Nanobody variants against a bacterial quercetin 2,3-dioxygenase

The target was a bacterial quercetin 2,3-dioxygenase.

Target sequence: MDHGRRAPGRRRPHGGALTVAVRVVRARERYHHQTSWLSTYWHFSFDHYHDPANVAFGPLRVFNDDTVAPGTGFPPHSHADMEIVSYVLSGTLEHRDSAGHRGRIGPGELQLMSAGTGITHAESNPSATEPVHFLQVWILPRHRGRPSRWEQRALARADRAGRLLPVVGGAGAGTLAIDQDATLFLGALDPGERVGHPLDPARRAYLFVIEGGVRLDGDELLAGDQARIDGVHGLELTSTQGTELLLLDLP

Starting nanobody (both chains numbered sequentially): QVQLQESGGGLVQPGGSLRLSCAASGFTFRNSDMSWVRQAPGEGREWVSVINGKGDGKYYVDSVKGRFTIARDNVKNTLYLLMDSLKSDDTAVYYCAKRVGEGYTDEDLYWGQGTQVTVSS

In silico complex, binder last:
Amino acid sequence: MDHGRRAPGRRRPHGGALTVAVRVVRARERYHHQTSWLSTYWHFSFDHYHDPANVAFGPLRVFNDDTVAPGTGFPPHSHADMEIVSYVLSGTLEHRDSAGHRGRIGPGELQLMSAGTGITHAESNPSATEPVHFLQVWILPRHRGRPSRWEQRALARADRAGRLLPVVGGAGAGTLAIDQDATLFLGALDPGERVGHPLDPARRAYLFVIEGGVRLDGDELLAGDQARIDGVHGLELTSTQGTELLLLDLP
Amino acid sequence: QVQLQESGGGLVQPGGSLRLSCAASGFTFRNSDMSWVRQAPGEGREWVSVINGKGDGKYYVDSVKGRFTIARDNVKNTLYLLMDSLKSDDTAVYYCAKRVGEGYTDEDLYWGQGTQVTVSS
Repeated sequence: MDHGRRAPGRRRPHGGALTVAVRVVRARERYHHQTSWLSTYWHFSFDHYHDPANVAFGPLRVFNDDTVAPGTGFPPHSHADMEIVSYVLSGTLEHRDSAGHRGRIGPGELQLMSAGTGITHAESNPSATEPVHFLQVWILPRHRGRPSRWEQRALARADRAGRLLPVVGGAGAGTLAIDQDATLFLGALDPGERVGHPLDPARRAYLFVIEGGVRLDGDELLAGDQARIDGVHGLELTSTQGTELLLLDLP
Repeated sequence: QVQLQESGGGLVQPGGSLRLSCAASGFTFRNSDMSWVRQAPGEGREWVSVINGKGDGKYYVDSVKGRFTIARDNVKNTLYLLMDSLKSDDTAVYYCAKRVGEGYTDEDLYWGQGTQVTVSS
């Protein structure tokens, strides 16, 4: 029940609420929060931002687009029963937690924290001079009460060039293992390149354009734009300029 | 209506111990992360320790690990900080703090009045 500013969808003649297969949310329509140390866009209800029509998309609960000033960070706080992915676009993000983990991720690197039974952590920008820009994604786990764990991975652009590379998903080579029936893909597309993604109509897809632009169903999505997709048999994306993107395949 | 009242501070010699307490009311204590934050004269605040609602997730700043223990009593709605092996650098006012709602920024915290800890020979 999301009432964002999007092109009108076609009404469907079957029982239940009206649905729209592709719902685009433009970068400028996102909720923006600014402090002295943080500039952030919250794609769903988060913190003091409370929109009952915009709380989740399937198990996807949070998608934050954060920029943190040098030498600052989030105070220590706790999570339980949540799968938390951080992906750094520029700068460096540091993690410290109650289980004794400490790690840094830089551009092109991902971290998955499975909070499980509980973890208390701090996230900060360790640079004295450069901001950090990163995406943080929270996904409800399939199981409650698993042991907490933490893992990170570095990627080169070549690994995702011309394709949708799975980087978080089920146990297997090359992915960070998430406790949810969900796959996170990263892609780097040159102008004119096309990629497809088959999708069971019972599933959901979430597209975010990090940089550049893609065409989806006649709409061009640019950096900061997102699409929430259900009820389709697949996606076809055509890059309109040099593009970096993130795609979630969700139950 | 959130009320936080710290106690247990005082003057101790280096190597000594103190136990700080914070009586809490006006919210569901067992559902809230609770924090100890300290501030020395002329300095910014420092997050010393945080404990989750259940009490099994505990965070400590590096300078106090192994010396300080955070604990909570969810029946008495009381937060504790057990401080051992105190050093002169631990001299500060210690505050009990609670997040306002689900906020993660400094302006989203309630603070107590604070209790002074002074470590001097």

All structures and changes in binding described here were computed predictions, and none was measured.

The first mutant was D33H+N52K+Y59Q, with the starting nanobody as its parent. Binder D33, in CDR1, had hydrogen-bonded to the side chain and backbone of target S78. In CDR2, N52 had grazed target S78 and T120, and Y59 had rested against target P76 and A122. For this mutant, predicted binding was far lower. It could not be placed reliably on the target, so its contacts were unknown. Disruption at either D33 or Y59 could have contributed.

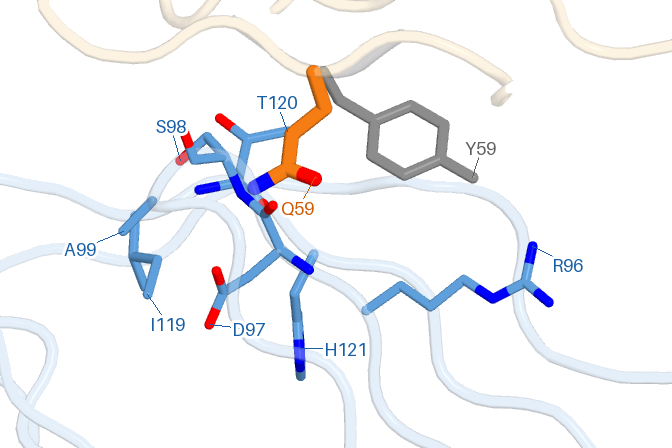
Y59Q overlaid on the parent's pose near target R96, D97, S98 and T120, with the old side chain gray, the new one orange and target residues blue. The close-ups each come from a single predicted structure, whose polar contacts are dashed; only those that persist from model to model count as bonds in the text.

D33N+E102M removed the charge from the partner of target S78 and replaced a CDR3 glutamate that had brushed target D47. After these replacements, the binder was expected to bind much more loosely. No dependable pose emerged. Asparagine is close to aspartate in size but exchanges an acceptor oxygen for a donor group, which may have suited S78 poorly.

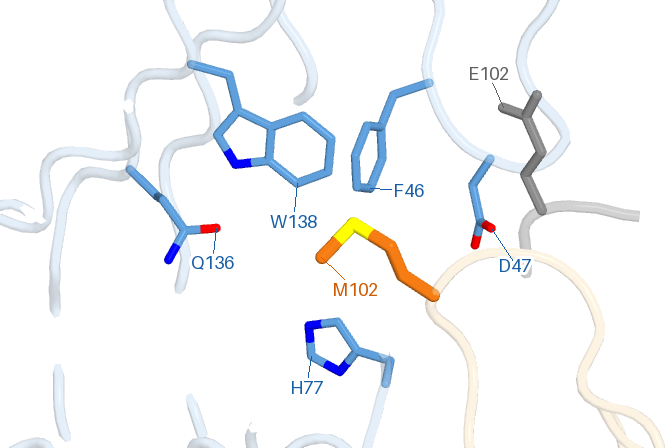
E102M overlaid on the parent's pose near target F46, D47 and W138.

D33N+T105V+E107N combined the same amide with two replacements in CDR3, where T105 had lain against target W37 and E107 had skimmed target H33 and T35. Predicted binding moved sharply downward. The binding geometry was uncertain, and any cost beside target W37 could not be separated from that of altering binder D33.

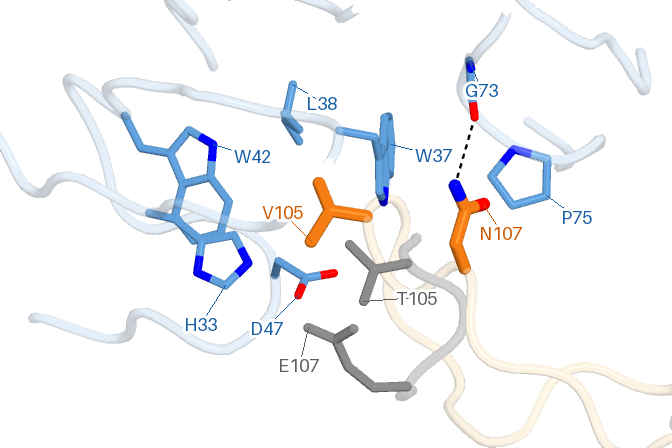
T105V+E107N with target H33, W37 and L38.

D33G+Y104K removed the side chain facing target S78 and replaced a CDR3 tyrosine that had sat among target F46, F74, H77 and W138. This form was predicted to grip the target far less tightly. The model settled on no convincing arrangement. Losing a polar anchor and an aromatic contact together was a plausible cause.

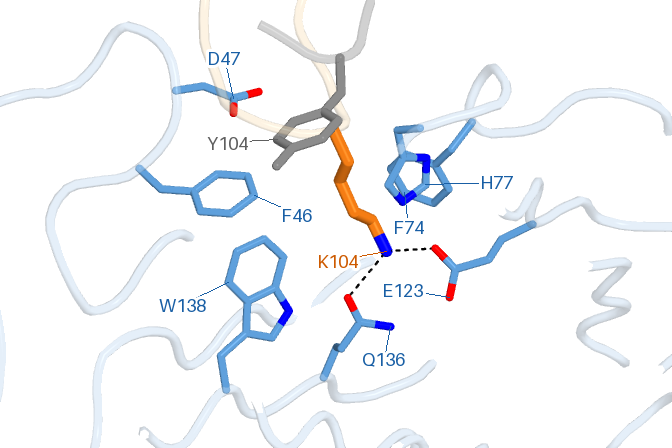
Y104K with target F46, F74, H77, E123 and W138.

D33N+D56N+G57N placed asparagine opposite target S78 and at two CDR2 positions. Binder D56 had made no consistent contact, and G57 had only just reached target S98 and T120. For this combination, computed binding was lower. Its contacts could not be assigned, although the recurring loss of binder D33 was a likely contributor.

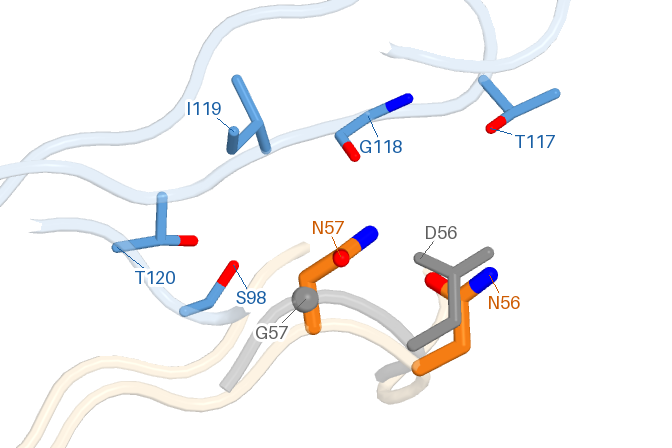
D56N+G57N with target S98, T117, G118 and T120.

D106F+L109Y introduced two aromatic residues into CDR3. Binder D106 had lightly touched target P75, while L109 had lacked a stable partner. After this change, the binder was predicted to bind more tightly, and the mutant became the parent. Binder Y109 now lay against target P75, whereas F106 only grazed it. Aromatic rings pack well on proline, so the tyrosine was the likelier source of the gain, though it was not tested alone.

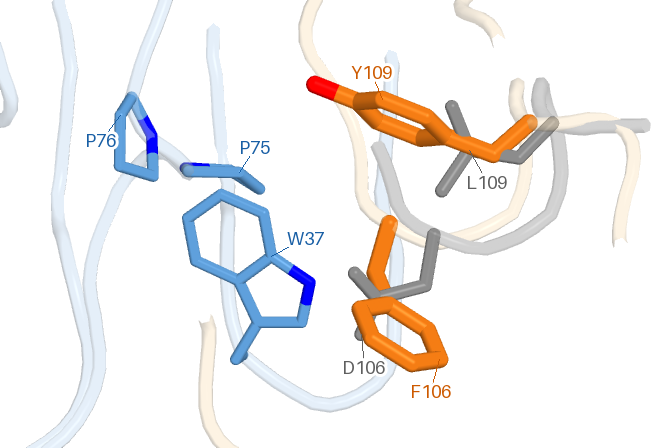
D106F+L109Y with target W37, P75 and P76.

D33N+F106V altered the aspartate bonded to target S78 and shortened the side chain at the edge of target P75. The predicted direction of binding was steeply downward. No trustworthy pose was obtained. Because binder F106 had made so little contact, D33N seemed the more probable cause.

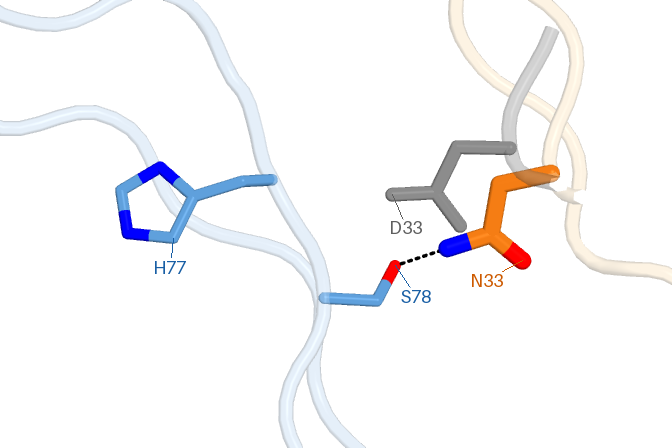
D33N with target H77 and S78.

R99K+Y104K put two lysines in CDR3. In the parent, R99 had made glancing contact with target H77 and S78, and Y104 had nestled against target F46, H77, H79 and W138. The double-lysine form was modelled as holding the target less tightly. Binder K99 only brushed target H77. K104 ran alongside target F46 and F74, forming a salt bridge with E123 and a hydrogen bond with Q136. The pocket could thus accommodate a positive charge, but the new bonds apparently did not offset the loss of the ring, the arginine or both.

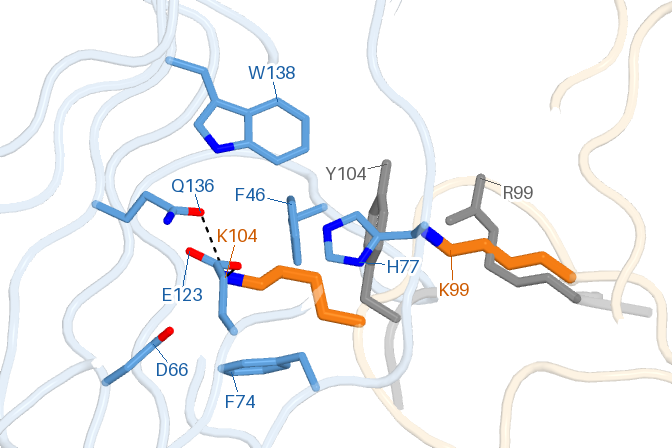
R99K+Y104K with target F46, F74, H77, E123 and Q136.

N52L+Y104F+T105E changed the asparagine bordering target S78 and T120, the tyrosine in the aromatic pocket and the threonine against target W37. For this mutant, binding was computed to be lower. Binder L52 met target G118 and I119, F104 shifted to target F74, P75 and H77, and E102 gained contact with target D47. However, E105 only skimmed target T35 and W37, and D33 lost its bond to the backbone of target S78. Weaker contact at W37 and S78 may have outweighed the added packing.

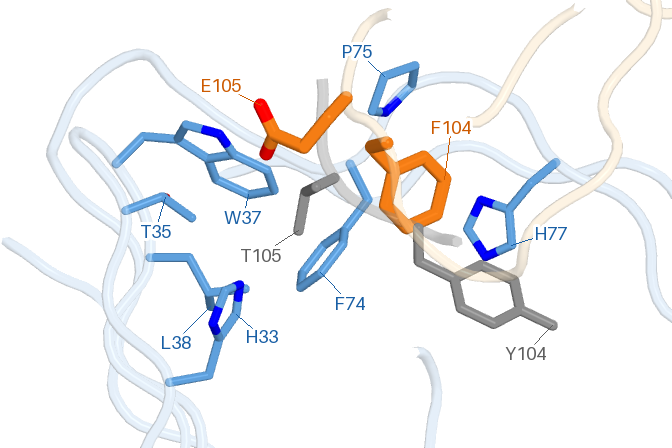
Y104F+T105E with target T35, W37, F74, P75 and H77.

D56N+G57D+Y104R replaced the unengaged binder D56, the glycine near target S98 and T120, and the tyrosine against target F46, H77, H79 and W138. After these replacements, tighter binding was predicted, and all three passed into the new parent. Binder N56 hydrogen-bonded to the backbone of target T117. D57 bonded to target S98 and to the side chain and backbone of T120, while resting on G118 and I119. Binder R104 lay against target F74 and H77, formed salt bridges with D66 and E123, and bonded to Q136. Elsewhere, binder R99 gained a bond to the backbone of target S78, and Y59 exchanged target A122 for D97 and S98. Arginine's broad, charged tip reached target D66, as lysine had not, which may have helped, but the new CDR2 bonds could also have explained the gain.

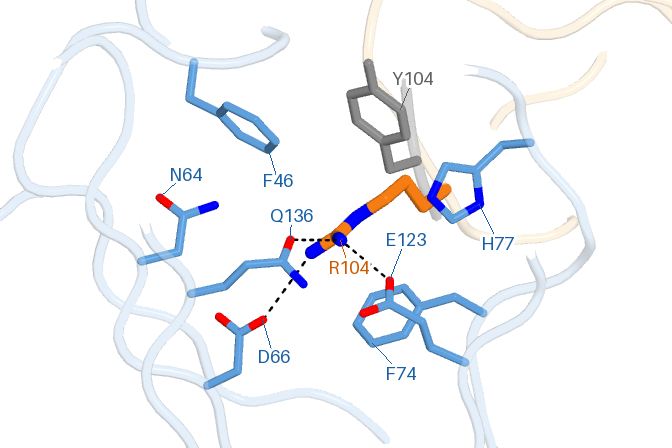
Y104R with target D66, F74, H77, E123 and Q136.

D57T+F106D replaced the aspartate bonded to target S98 and T120 and restored the starting residue at binder position 106, where phenylalanine no longer had a regular contact. Predicted binding moved upward, and this mutant became the parent. Binder T57 kept the packing on target G118 and I119 and a bond to T120, while D106 hydrogen-bonded to target W37. Binder Y59 gained target R96 and A122 in place of S98, and R104 gained target F46 but lost H77 and the bridge to E123. Trading an idle hydrophobic ring for a hydrogen-bond acceptor may have helped, although these mixed changes gave no single explanation.

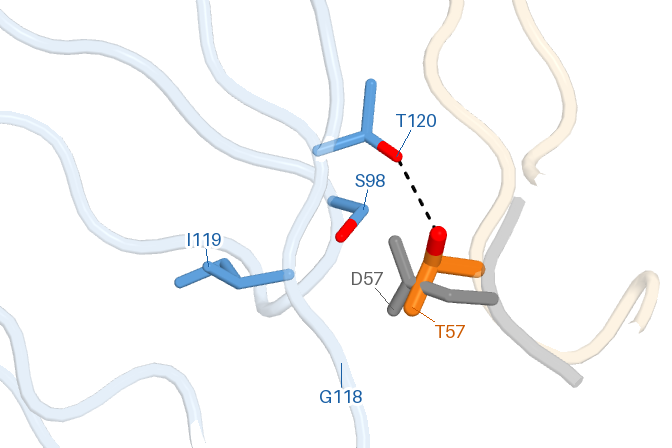
D57T with target S98, G118, I119 and T120.

D33N+E102R neutralized the partner of target S78 and reversed the charge of a residue at the fringe of target F46, D47 and W138. This form was expected to hold the target much less tightly. Its position on the target was unresolved. Any attraction between binder R102 and target D47 was apparently insufficient in a mutant lacking D33.

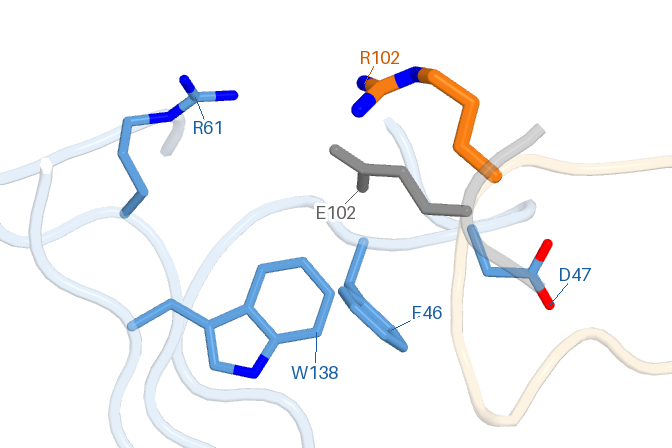
E102R overlaid on the parent's pose near target F46, D47, R61 and W138.

In D33T+E107S+Y109K, the outgoing residues had bonded to target S78, leaned on target T35 and covered target P75, respectively. For this mutant, predicted binding was far lower. Binder T33 still bonded to the side chain of target S78, but neither it nor R99 bonded to that residue's backbone. S107 merely brushed target P75, and K109 found no lasting partner. Binder T105 and D106 both lost target W37, although T105 picked up target L38 and R104 gained target H77 and Q136. The decline probably reflected losses at several sites.

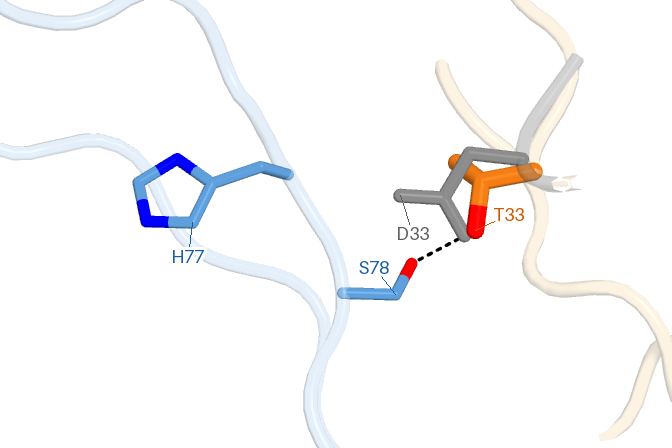
D33T with target H77 and S78.

T57N+R104Y replaced the threonine that had engaged target G118, I119 and T120, and the arginine that had lain against target F46 and F74 while pairing with D66. After this change, the binder was predicted to bind far more loosely. Binder N57 bonded to target S98 and the G118 backbone but lacked the hold on I119 and T120. Y104 sat among target F46, F74, H77 and W138 with no salt bridge. Binder N56 and R99 also lost their bonds to the target backbone, and R99 left target H77. Aromatic packing seemed unable to compensate for the lost charge pair and the altered CDR2 contacts.

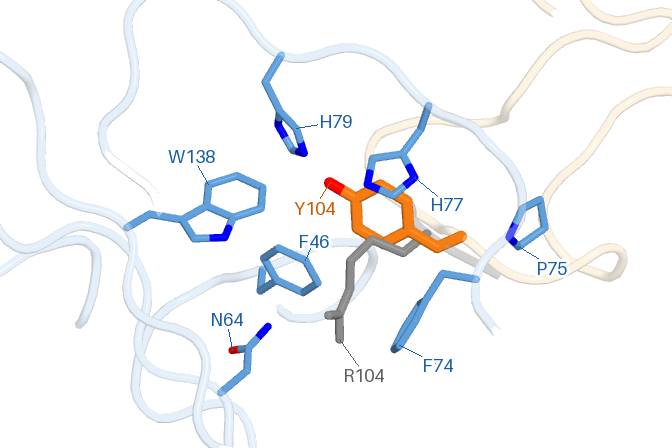
R104Y with target F46, F74, H77 and W138.

The best design overall was the parent produced by D57T+F106D. It differed from the start by D56N+G57T+Y104R+L109Y, had a confidently modelled interface and was predicted to bind far better.

Final sequence: QVQLQESGGGLVQPGGSLRLSCAASGFTFRNSDMSWVRQAPGEGREWVSVINGKGNTKYYVDSVKGRFTIARDNVKNTLYLLMDSLKSDDTAVYYCAKRVGEGRTDEDYYWGQGTQVTVSS

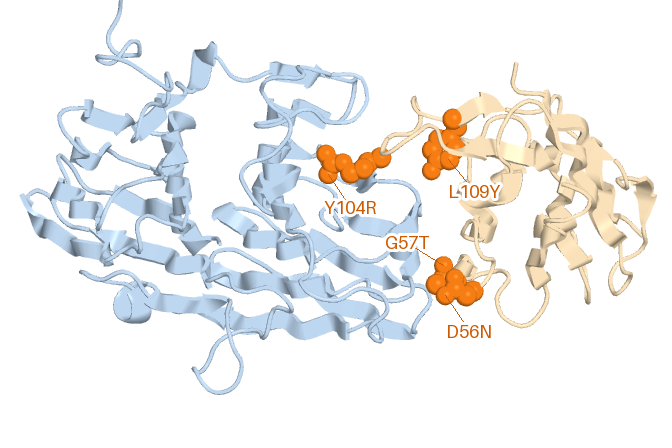
The whole final complex, with the target pale blue, the binder pale orange and the side chains that differ from the start as orange spheres.

The predictions favored a binder with aspartate at position 33, bonded to both the side chain and backbone of target S78. Every mutant that replaced it fared worse, although each also carried other replacements. At binder position 104 they favored arginine, which could lie against target F46 and F74 while reaching the acidic D66. In CDR2, the preferred combination was asparagine at 56, bonded to the backbone of target T117, and a compact, polar threonine at 57, fitted against target G118, I119 and T120. These preferences likewise came from combined replacements.

The favored binder also covered target P75 and P76 with the aromatic or hydrophobic side chains of W47, V50, Y59 and Y109. It held target W37 through T105 and D106, reached target H77 and S78 through R99, and paired D62 with target R102. Binder W47, V50 and D62 were never varied, so their roles rested on modelled contacts alone. The predictions argued against replacing binder D33, even with asparagine, and against combinations that put lysine or an aromatic ring at 104, removed the tyrosine at 59 or 109, or loosened the contact with target W37.